Tuning a nanobody against an archaeal Trm112 protein

The target, an archaeal Trm112 family protein: MREGFRIKRKLMDILACPIDKYYPLELHVFEEKEEIVEGLIVCPKCLRWYPIRDEIPEMLPDELREEKDDLPFLEKWKDRIPKKILLEGKPFNLRKKAET

The starting nanobody: QVQLVESGGGLVQAGGSLRLSCAVSGRTSDTALFGWFRQAPGKEREFVATINSRNGRALYADSVKGRFTISRDTAKNMVFLQMNSLKIEDTALYYCAVAQNTESGSVTDEGFYDYWGQGTQVTVSS

Backbone model:
Amino acid sequence: MREGFRIKRKLMDILACPIDKYYPLELHVFEEKEEIVEGLIVCPKCLRWYPIRDEIPEMLPDELREEKDDLPFLEKWKDRIPKKILLEGKPFNLRKKAET
Amino acid sequence: QVQLVESGGGLVQAGGSLRLSCAVSGRTSDTALFGWFRQAPGKEREFVATINSRNGRALYADSVKGRFTISRDTAKNMVFLQMNSLKIEDTALYYCAVAQNTESGSVTDEGFYDYWGQGTQVTVSS
């Protein structure tokens, strides 16, 4: 089932924020081989961010997100992620850690 | 292909409890969502609960919050729905479903889910 889970750049042509339905979303690619392996999809309206992990975009509502999964992802790619998302992104960001 | 088989339905008195099981066979994504939906006679199929395979986080329909609990046994490849404080309006055919593609749509929408079981009947009597 590997082919059914890979993101393609053309998907961004139709992808909208699952929360507020805003389109278009912003794509940030962190690692790419044949496909986008790691990356970030951002809704510029609500500042929610959605990881691409191992070629799979995880476009999930806040209730299905876990800080223990999300913060390490932001830390891993913090030099590549827009600062506005690192500090103000939703559902989780690094502002709490930066203040402590 | 993924196959889902529900079990554990039956007749139960209002206020009672029942536990549904869903046996999952076939390969599923590490990020798959497993959901429960239900359909009462003459009504559209409605969302009950879903669980995220990666982290075990769950989302519930407002009508079942605090009464139902979705859970997963990864080793046995099973999904469960513990139903407590059952009401007559919980009477329905209950379906297990899985969404392997998490890129588009609403997780509470039946169209989000790719594979479905055949359902197990829950009947709540007074």
């Amino acid at each position: 089932m590997r082919e059914g889970f890979r993101i393609k750049r053309k998907l961004m042509d139709i992808l909208a924020c699952p929360i507020d339905k805003y389109y278009p979303l912003e794509l940030h690619v962190f690692e790419e081989k044949e496909e986008i392996v790691e990356g970030l999809i951002v809704c510029p309206k609500c500042l929610r961010w959605y990881p691409i992990r191992d070629e799979i975009p995880e476009m999930l509502p806040d209730e299905l997100r876990e800080e223990k999964d999300d913060l390490p992802f932001l830390e891993k790619w913090k030099d590549r992620i827009p600062k506005k998302i690192l500090l103000e992104g939703k559902p989780f960001n690094l502002r709490k850690k930066a203040e402590t | 292909q993924v196959q889902l088989v529900e079990s554990g339905g039956g007749l139960v008195q209002a206020g009672g409890s029942l536990r549904l099981s869903c046996a999952v066979s076939g390969r599923t994504s590490d990020t798959a969502l497993f959901g429960w939906f239900r359909q009462a006679p003459g009504k559209e199929r409605e969302f009950v609960a879903t669980i995220n395979s990666r982290n075990g986080r769950a989302l519930y329909a407002d009508s079942v919050k605090g009464r139902f609990t979705i859970s997963r046994d990864t080793a046995k490849n099973m999904v469960f729905l513990q139903m407590n404080s059952l009401k007559i309006e919980d009477t329905a055919l209950y379906y297990c479903a899985v969404a392997q593609n998490t890129e588009s749509g609403s997780v509470t929408d039946e169209g989000f889910y790719d594979y479905w079981g055949q359902g197990t009947q829950v009947t709540v009597s007074s």

The nanobody sits on a target loop around Pro57 to Glu66, where greasy Leu60, Pro61 and Leu64 alternate with acidic Glu58, Glu63 and Glu66. Every structure and outcome here is computed, with no binding experiment behind it.

Each design is built on, and compared with, the best so far, called the template. Mutations are always in the binder, and the residues they touch belong to the target. Numbering is sequential along each chain, not an antibody scheme.

Arg57 in CDR2 hydrogen-bonds to the backbone of the target's Glu63 and Arg65, rests on Leu64 and forms a salt bridge with Glu66. Is p.Arg57Lys expected to bind better or worse?

Prediction: about the same, so the template stays. Lysine only leans on Glu63 and Leu64, which suggests arginine's polar bonds are dispensable.

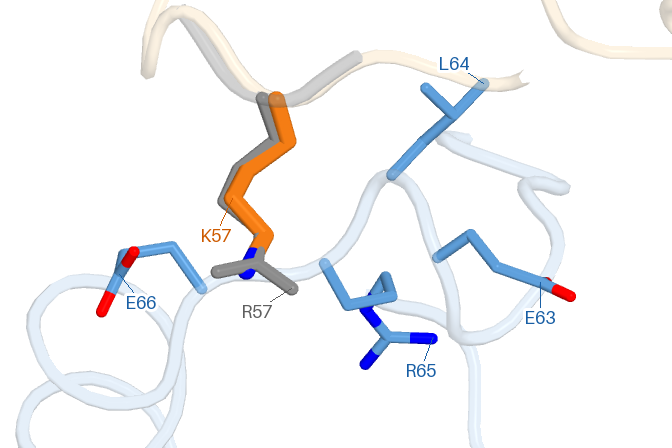
p.Arg57Lys beside the target's Glu63 to Glu66, with the old side chain gray, the new one orange and target residues blue. Here and below, any dashes link polar atoms that lie close in one sampled model; the text counts only contacts that most of the models share.

Thr102 in CDR3 touches the target's Leu60 and hydrogen-bonds to the backbone of Pro57 and Met59. How does affinity change with p.Thr102Leu?

Prediction: it rises, and this becomes the template. Leucine gives up the Pro57 bond, keeps the backbone pairing with Met59 and lies against both Glu58 and Leu60. The extra nonpolar surface probably outweighs the lost bond.

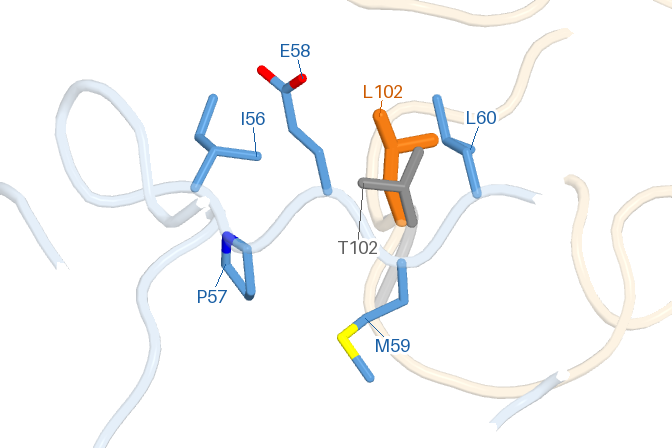
p.Thr102Leu with the target's Ile56 to Leu60.

Asp114 in CDR3 makes no lasting contact with the target. Is p.Asp114Asn an improvement or a regression?

Prediction: on par, and not kept. Asparagine makes no lasting contact either, so the charge seems unimportant here.

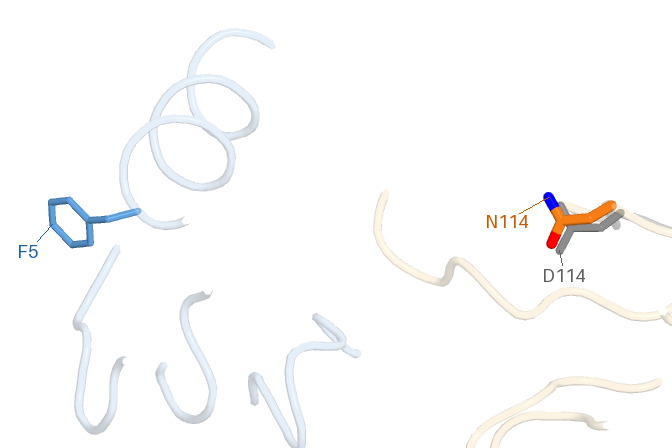
p.Asp114Asn with the target's Phe5.

Arg57 grips the target's Glu63 to Glu66, while Leu102 covers Glu58 and Leu60. Would p.Arg57Ile with p.Leu102Met bind better or worse?

Prediction: far worse, with no reliable pose. Branched isoleucine may suit position 57 poorly, or methionine may miss leucine's fit; the pair cannot tell us which.

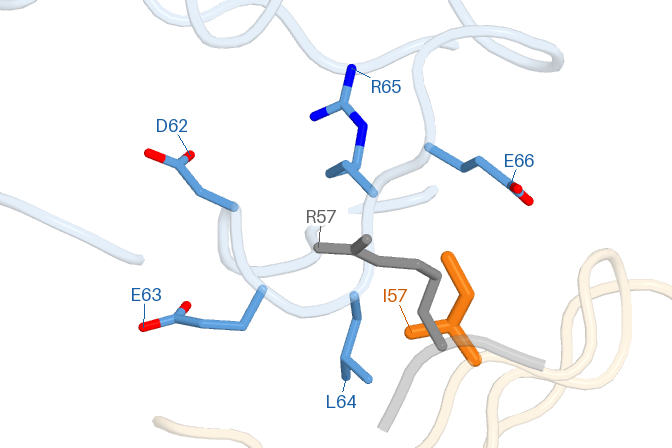
p.Arg57Ile with the target's Asp62 to Glu66.

Asn52 in CDR2 hydrogen-bonds to the backbone of the target's Leu64. What does p.Asn52Glu do to affinity?

Prediction: it falls sharply, and the binder finds no convincing placement. Glutamate cannot donate that bond, and it likely brings unwelcome negative charge to an acidic loop.

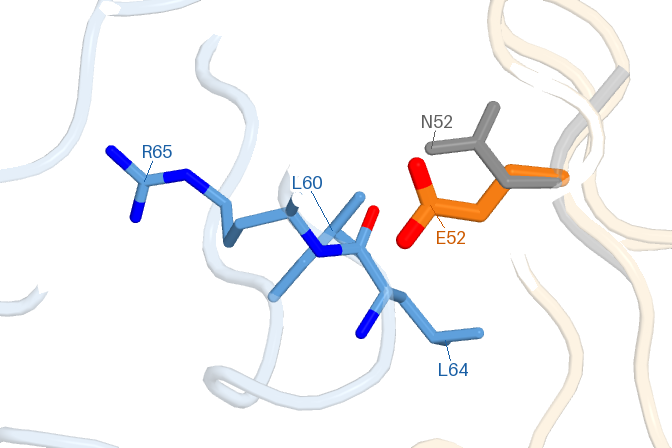
p.Asn52Glu, overlaid on the template's pose, with the target's Leu60, Leu64 and Arg65.

Leu33 in CDR1 nestles against the target's Leu60 and Leu64. Is p.Leu33Phe a step forward or back?

Prediction: a large step back, leaving the pose uncertain. The ring is hydrophobic too, but may be too bulky for this spot.

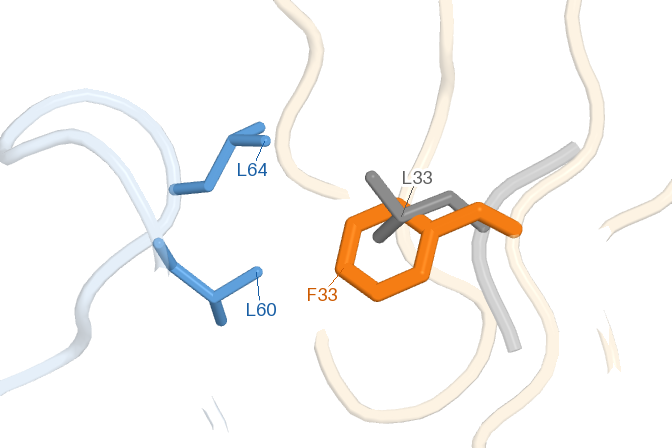
p.Leu33Phe with the target's Leu60 and Leu64.

Thr31 in CDR1 touches the target's Glu58, and Arg57 holds Glu63 to Glu66. Does p.Thr31Arg with p.Arg57Lys bind better or worse?

Prediction: neither, so both are set aside. Arg31 forms salt bridges with Asp54 and Glu58, bonds to the backbone of Arg53 and touches Ile56, while Lys57 rests on Leu64 and Arg65. More contacts need not mean higher predicted affinity.

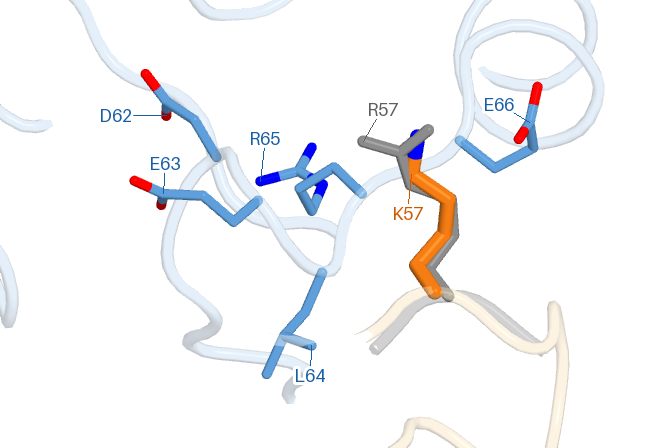
p.Arg57Lys with the target's Asp62 to Glu66.

Leu33 still sits against the target's Leu60 and Leu64. How does affinity respond to p.Leu33Gly?

Prediction: it drops steeply, with no dependable pose. Removing the side chain probably leaves a hollow. Taken with phenylalanine, this suggests a position that needs a closely matched size.

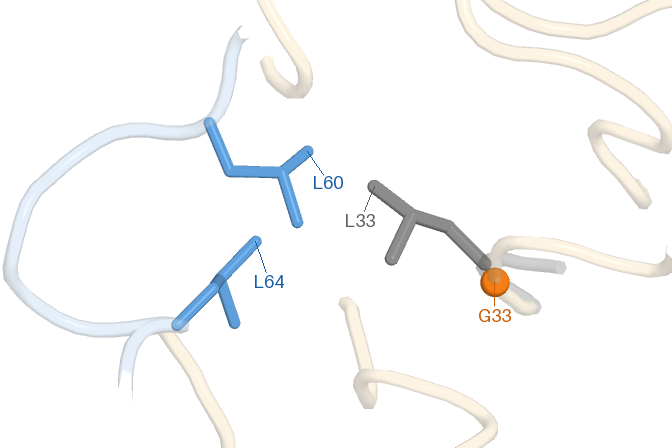
p.Leu33Gly, overlaid on the template's pose, with the target's Leu60 and Leu64.

Asn55 in CDR2 hydrogen-bonds to the target's Leu64 backbone and Asp69, and touches Glu66, Arg57's salt-bridge partner. Is p.Asn55Phe with p.Arg57Thr an improvement or a regression?

Prediction: a major regression, without a settled pose. Stripping two neighboring polar anchors at once is a plausible cause, though neither mutation can be blamed individually.

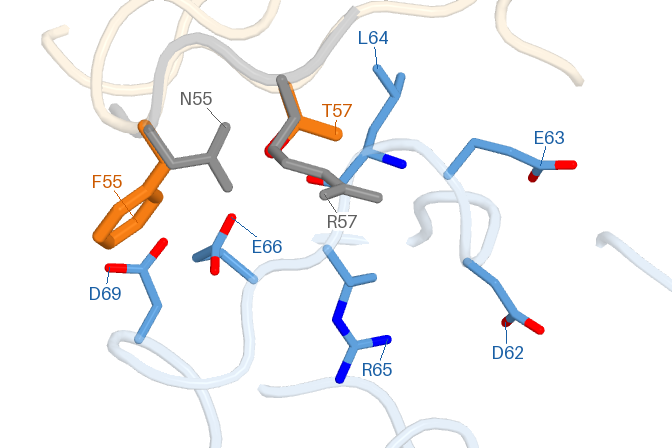
p.Asn55Phe and p.Arg57Thr, overlaid on the template's pose, with the target's Asp62 to Glu66 and Asp69.

Thr31 touches the target's Glu58, and Asn52 bonds to the Leu64 backbone. Would p.Thr31Arg with p.Asn52Tyr bind better or worse?

Prediction: better, and both enter the template. Arg31 bonds to the Arg53 backbone, lies along Arg53 and Ile56 and pairs with Glu58. Tyr52 hydrogen-bonds to Glu58 and covers Leu60, so it plausibly suits this half-acidic, half-greasy patch. The gain belongs to the pair, and comes although the binder's Thr50, Arg54 and Asn55 each lose a contact.

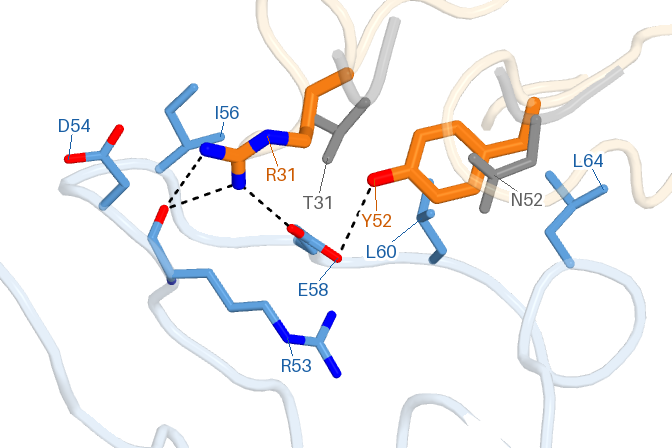
p.Thr31Arg and p.Asn52Tyr with the target's Arg53, Ile56, Glu58, Leu60 and Leu64.

In this template, Arg57 bonds to the backbone of the target's Glu63 and Arg65 and rests on Leu64 and Glu66. What happens to affinity with p.Arg57Met?

Prediction: it holds steady, and arginine stays. Methionine keeps only the packing, while the binder's Arg54 regains a salt bridge with Glu58. A long, flexible side chain seems to be enough at 57, charged or not.

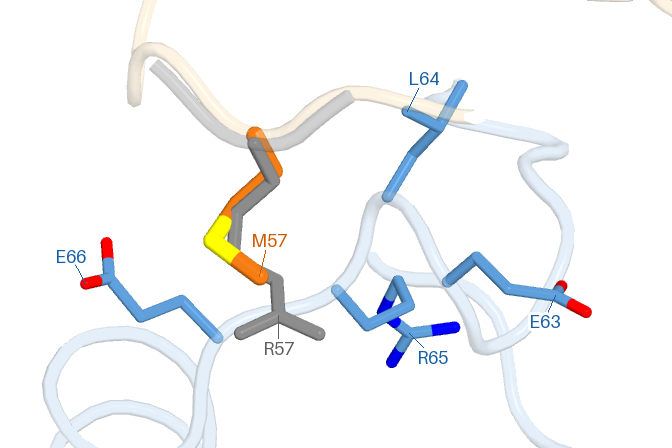
p.Arg57Met with the target's Glu63 to Glu66.

Arg31 reaches the target's Arg53 and Ile56 and forms a salt bridge with Glu58. Is p.Arg31His an improvement or a regression?

Prediction: a regression. Histidine keeps the packing and hydrogen-bonds to Glu58, but loses the salt bridge and the Arg53 backbone bond. In this template, arginine's reach and charge appear to count.

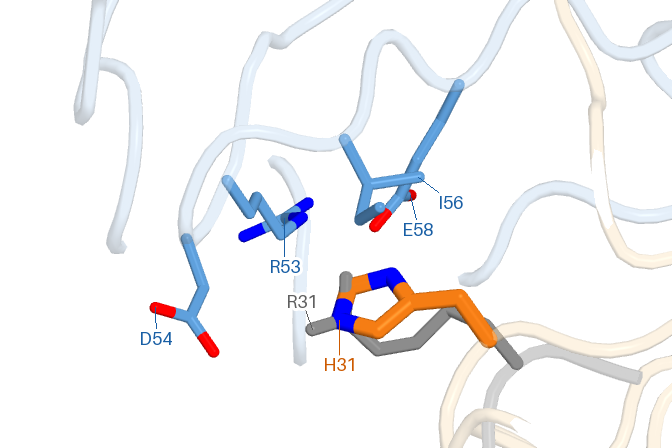
p.Arg31His with the target's Arg53, Asp54, Ile56 and Glu58.

Asn55 now bonds to the target's Leu64 backbone and touches Glu66. Does p.Asn55Gly bind better or worse?

Prediction: worse. Glycine merely grazes Glu66, and the binder's Arg31 and Leu102 each lose some packing. The missing Leu64 bond may have been steadying the wider interface.

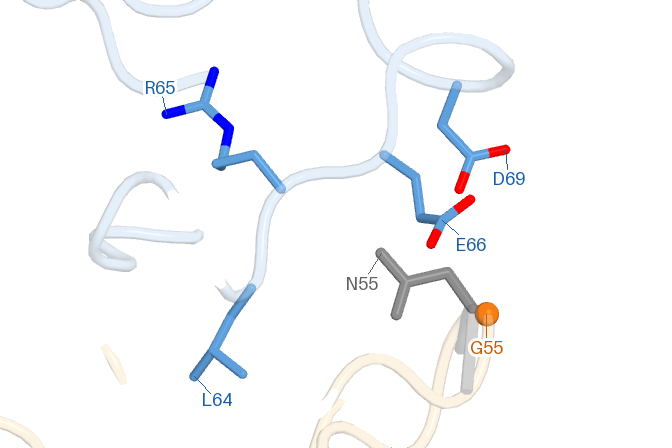
p.Asn55Gly with the target's Leu64 to Glu66 and Asp69.

Tyr52 engages the target's Glu58 and Leu60, and Val107 in CDR3 sits on Pro61 and Leu64. How does affinity change with p.Tyr52Lys and p.Val107Trp together?

Prediction: it falls a long way. Lys52 pairs with Glu58 but comes close to the positive Arg53. Trp107 reaches Pro18, Leu60 and Pro61 while leaving Leu64. Charge repulsion, excess bulk or both could be responsible.

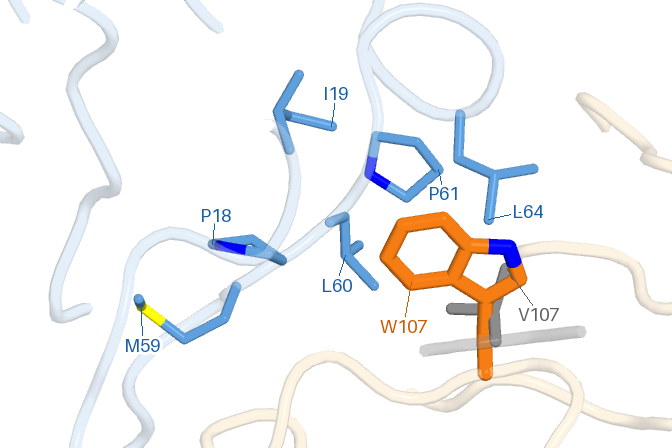
p.Val107Trp with the target's Pro18, Leu60, Pro61 and Leu64.

Asn55 retains its bond to the target's Leu64 backbone and its contact with Glu66. Is p.Asn55Lys a step forward or back?

Prediction: a long step back. Lysine trades both for a salt bridge with Asp69. As with glycine, the Leu64 bond disappears, and a charge pair apparently cannot replace it.

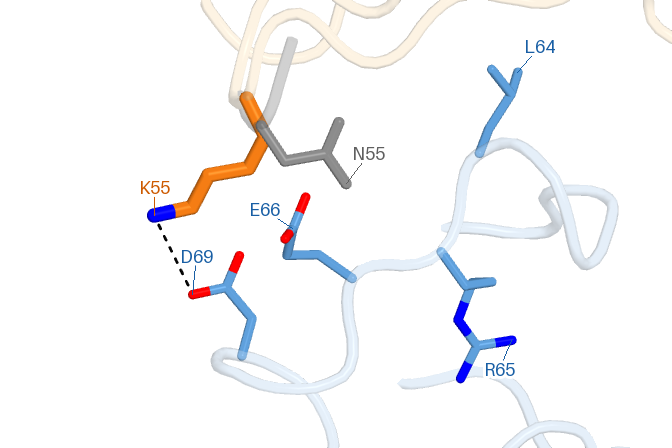
p.Asn55Lys with the target's Leu64 to Glu66 and Asp69.

Leu59 in CDR2 lies against the target's Glu63 and Leu64. Would p.Leu59Phe bind better or worse?

Prediction: worse. Phenylalanine touches the same residues, but the binder's Val107 loses Leu64. The larger ring may disturb the packing around that leucine.

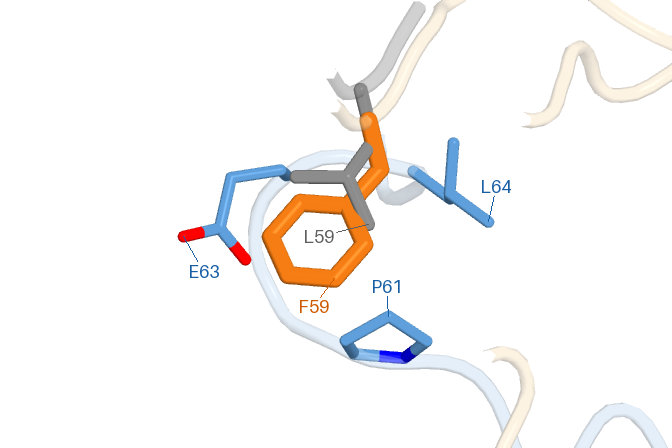
p.Leu59Phe with the target's Pro61, Glu63 and Leu64.

Glu103 in CDR3 rests on the target's Leu11 and Pro57. What does p.Glu103Thr do to affinity?

Prediction: it rises, giving a new template. Threonine keeps both contacts and adds Phe5 and Met59, a hydrophobic pocket that likely prefers a small neutral residue to a charge. The binder's Arg27 and Ser29 also pick up the target's Glu3, although Leu102 loses its backbone bond to Met59 and Asn55 slips off Glu66.

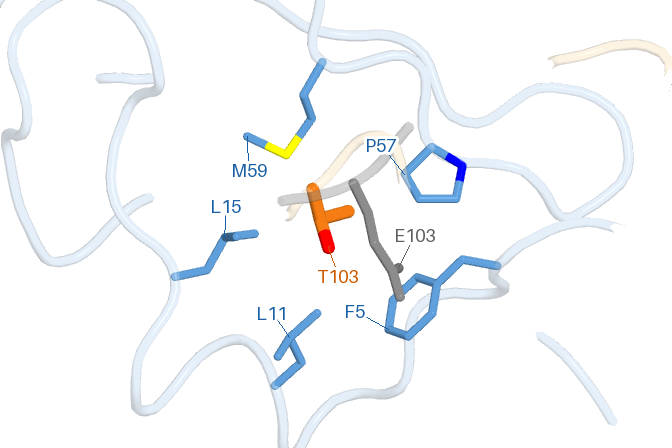
p.Glu103Thr with the target's Phe5, Leu11, Leu15, Pro57 and Met59.

Tyr52 hydrogen-bonds to the target's Glu58 and covers Leu60. Is p.Tyr52Ile an improvement or a regression?

Prediction: a severe regression. Isoleucine only brushes Leu60 and Leu64, and contacts shift elsewhere, with the binder's Thr103 losing Phe5. It probably lacks both the reach and the hydrogen-bonding group this position uses.

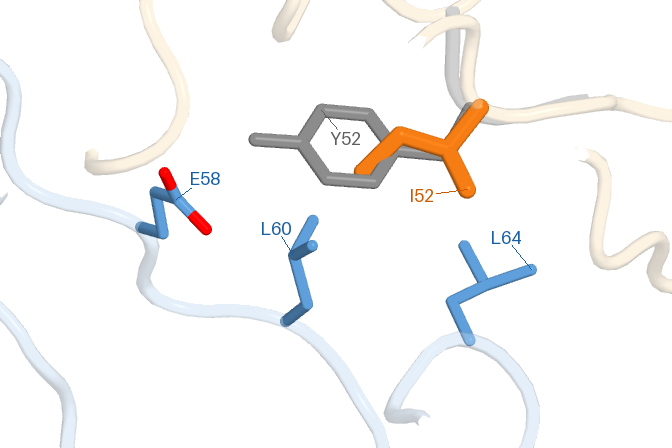
p.Tyr52Ile with the target's Glu58, Leu60 and Leu64.

Gln100 in CDR3 pairs backbone to backbone with the target's Phe5. Does p.Gln100Lys bind better or worse?

Prediction: about the same, so glutamine stays. The bond survives, as expected for one that needs no side chain, and small contact changes elsewhere seem to balance out.

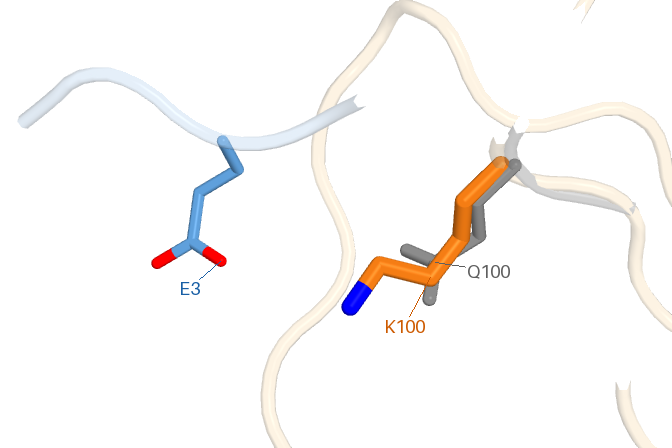
p.Gln100Lys with the target's Glu3.

The best design carries p.Thr31Arg, p.Asn52Tyr, p.Thr102Leu and p.Glu103Thr. It is predicted to bind far better than the start, with a confidently modelled interface.

Its sequence: QVQLVESGGGLVQAGGSLRLSCAVSGRTSDRALFGWFRQAPGKEREFVATIYSRNGRALYADSVKGRFTISRDTAKNMVFLQMNSLKIEDTALYYCAVAQNLTSGSVTDEGFYDYWGQGTQVTVSS

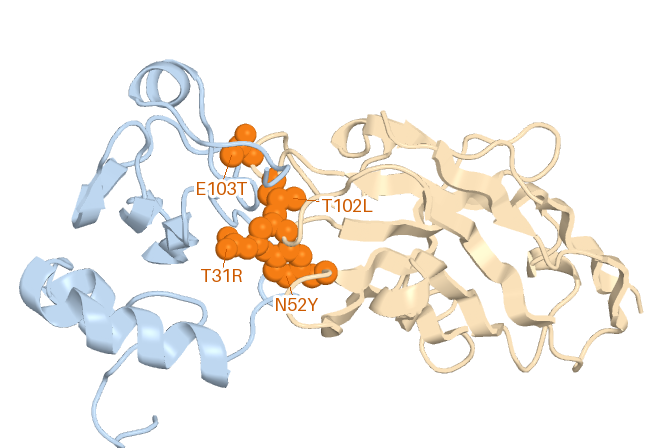
The final complex, with the target pale blue, the binder pale orange and the side chains that differ from the start as orange spheres.

So what does this target want? The predictions favor closely fitted hydrophobic side chains around its Leu60, Pro61 and Leu64, supplied by the binder's Leu33, Leu59 and Val107. In CDR3 they favor leucine at 102, lying against the target's Glu58, and a small neutral threonine at 103, in the pocket of Phe5, Leu11, Pro57 and Met59.

They also favor well-placed hydrogen-bond donors: binder Arg31 and Tyr52 converging on the target's Glu58, and Asn55 holding the Leu64 backbone. Binder position 57 is more forgiving, accepting arginine, lysine or methionine, and the swaps at 100 and 114 make little difference.

The models argue against phenylalanine at 33 or 59, glycine at 33 or 55, histidine at 31, glutamate or isoleucine at 52, and lysine at 55. Isoleucine or threonine at 57, phenylalanine at 55, lysine at 52, methionine at 102 and tryptophan at 107 are suspect, but appear only in pairs. On this acidic surface, a new salt bridge is no guarantee of better predicted binding, especially if it costs a backbone bond or a snug fit.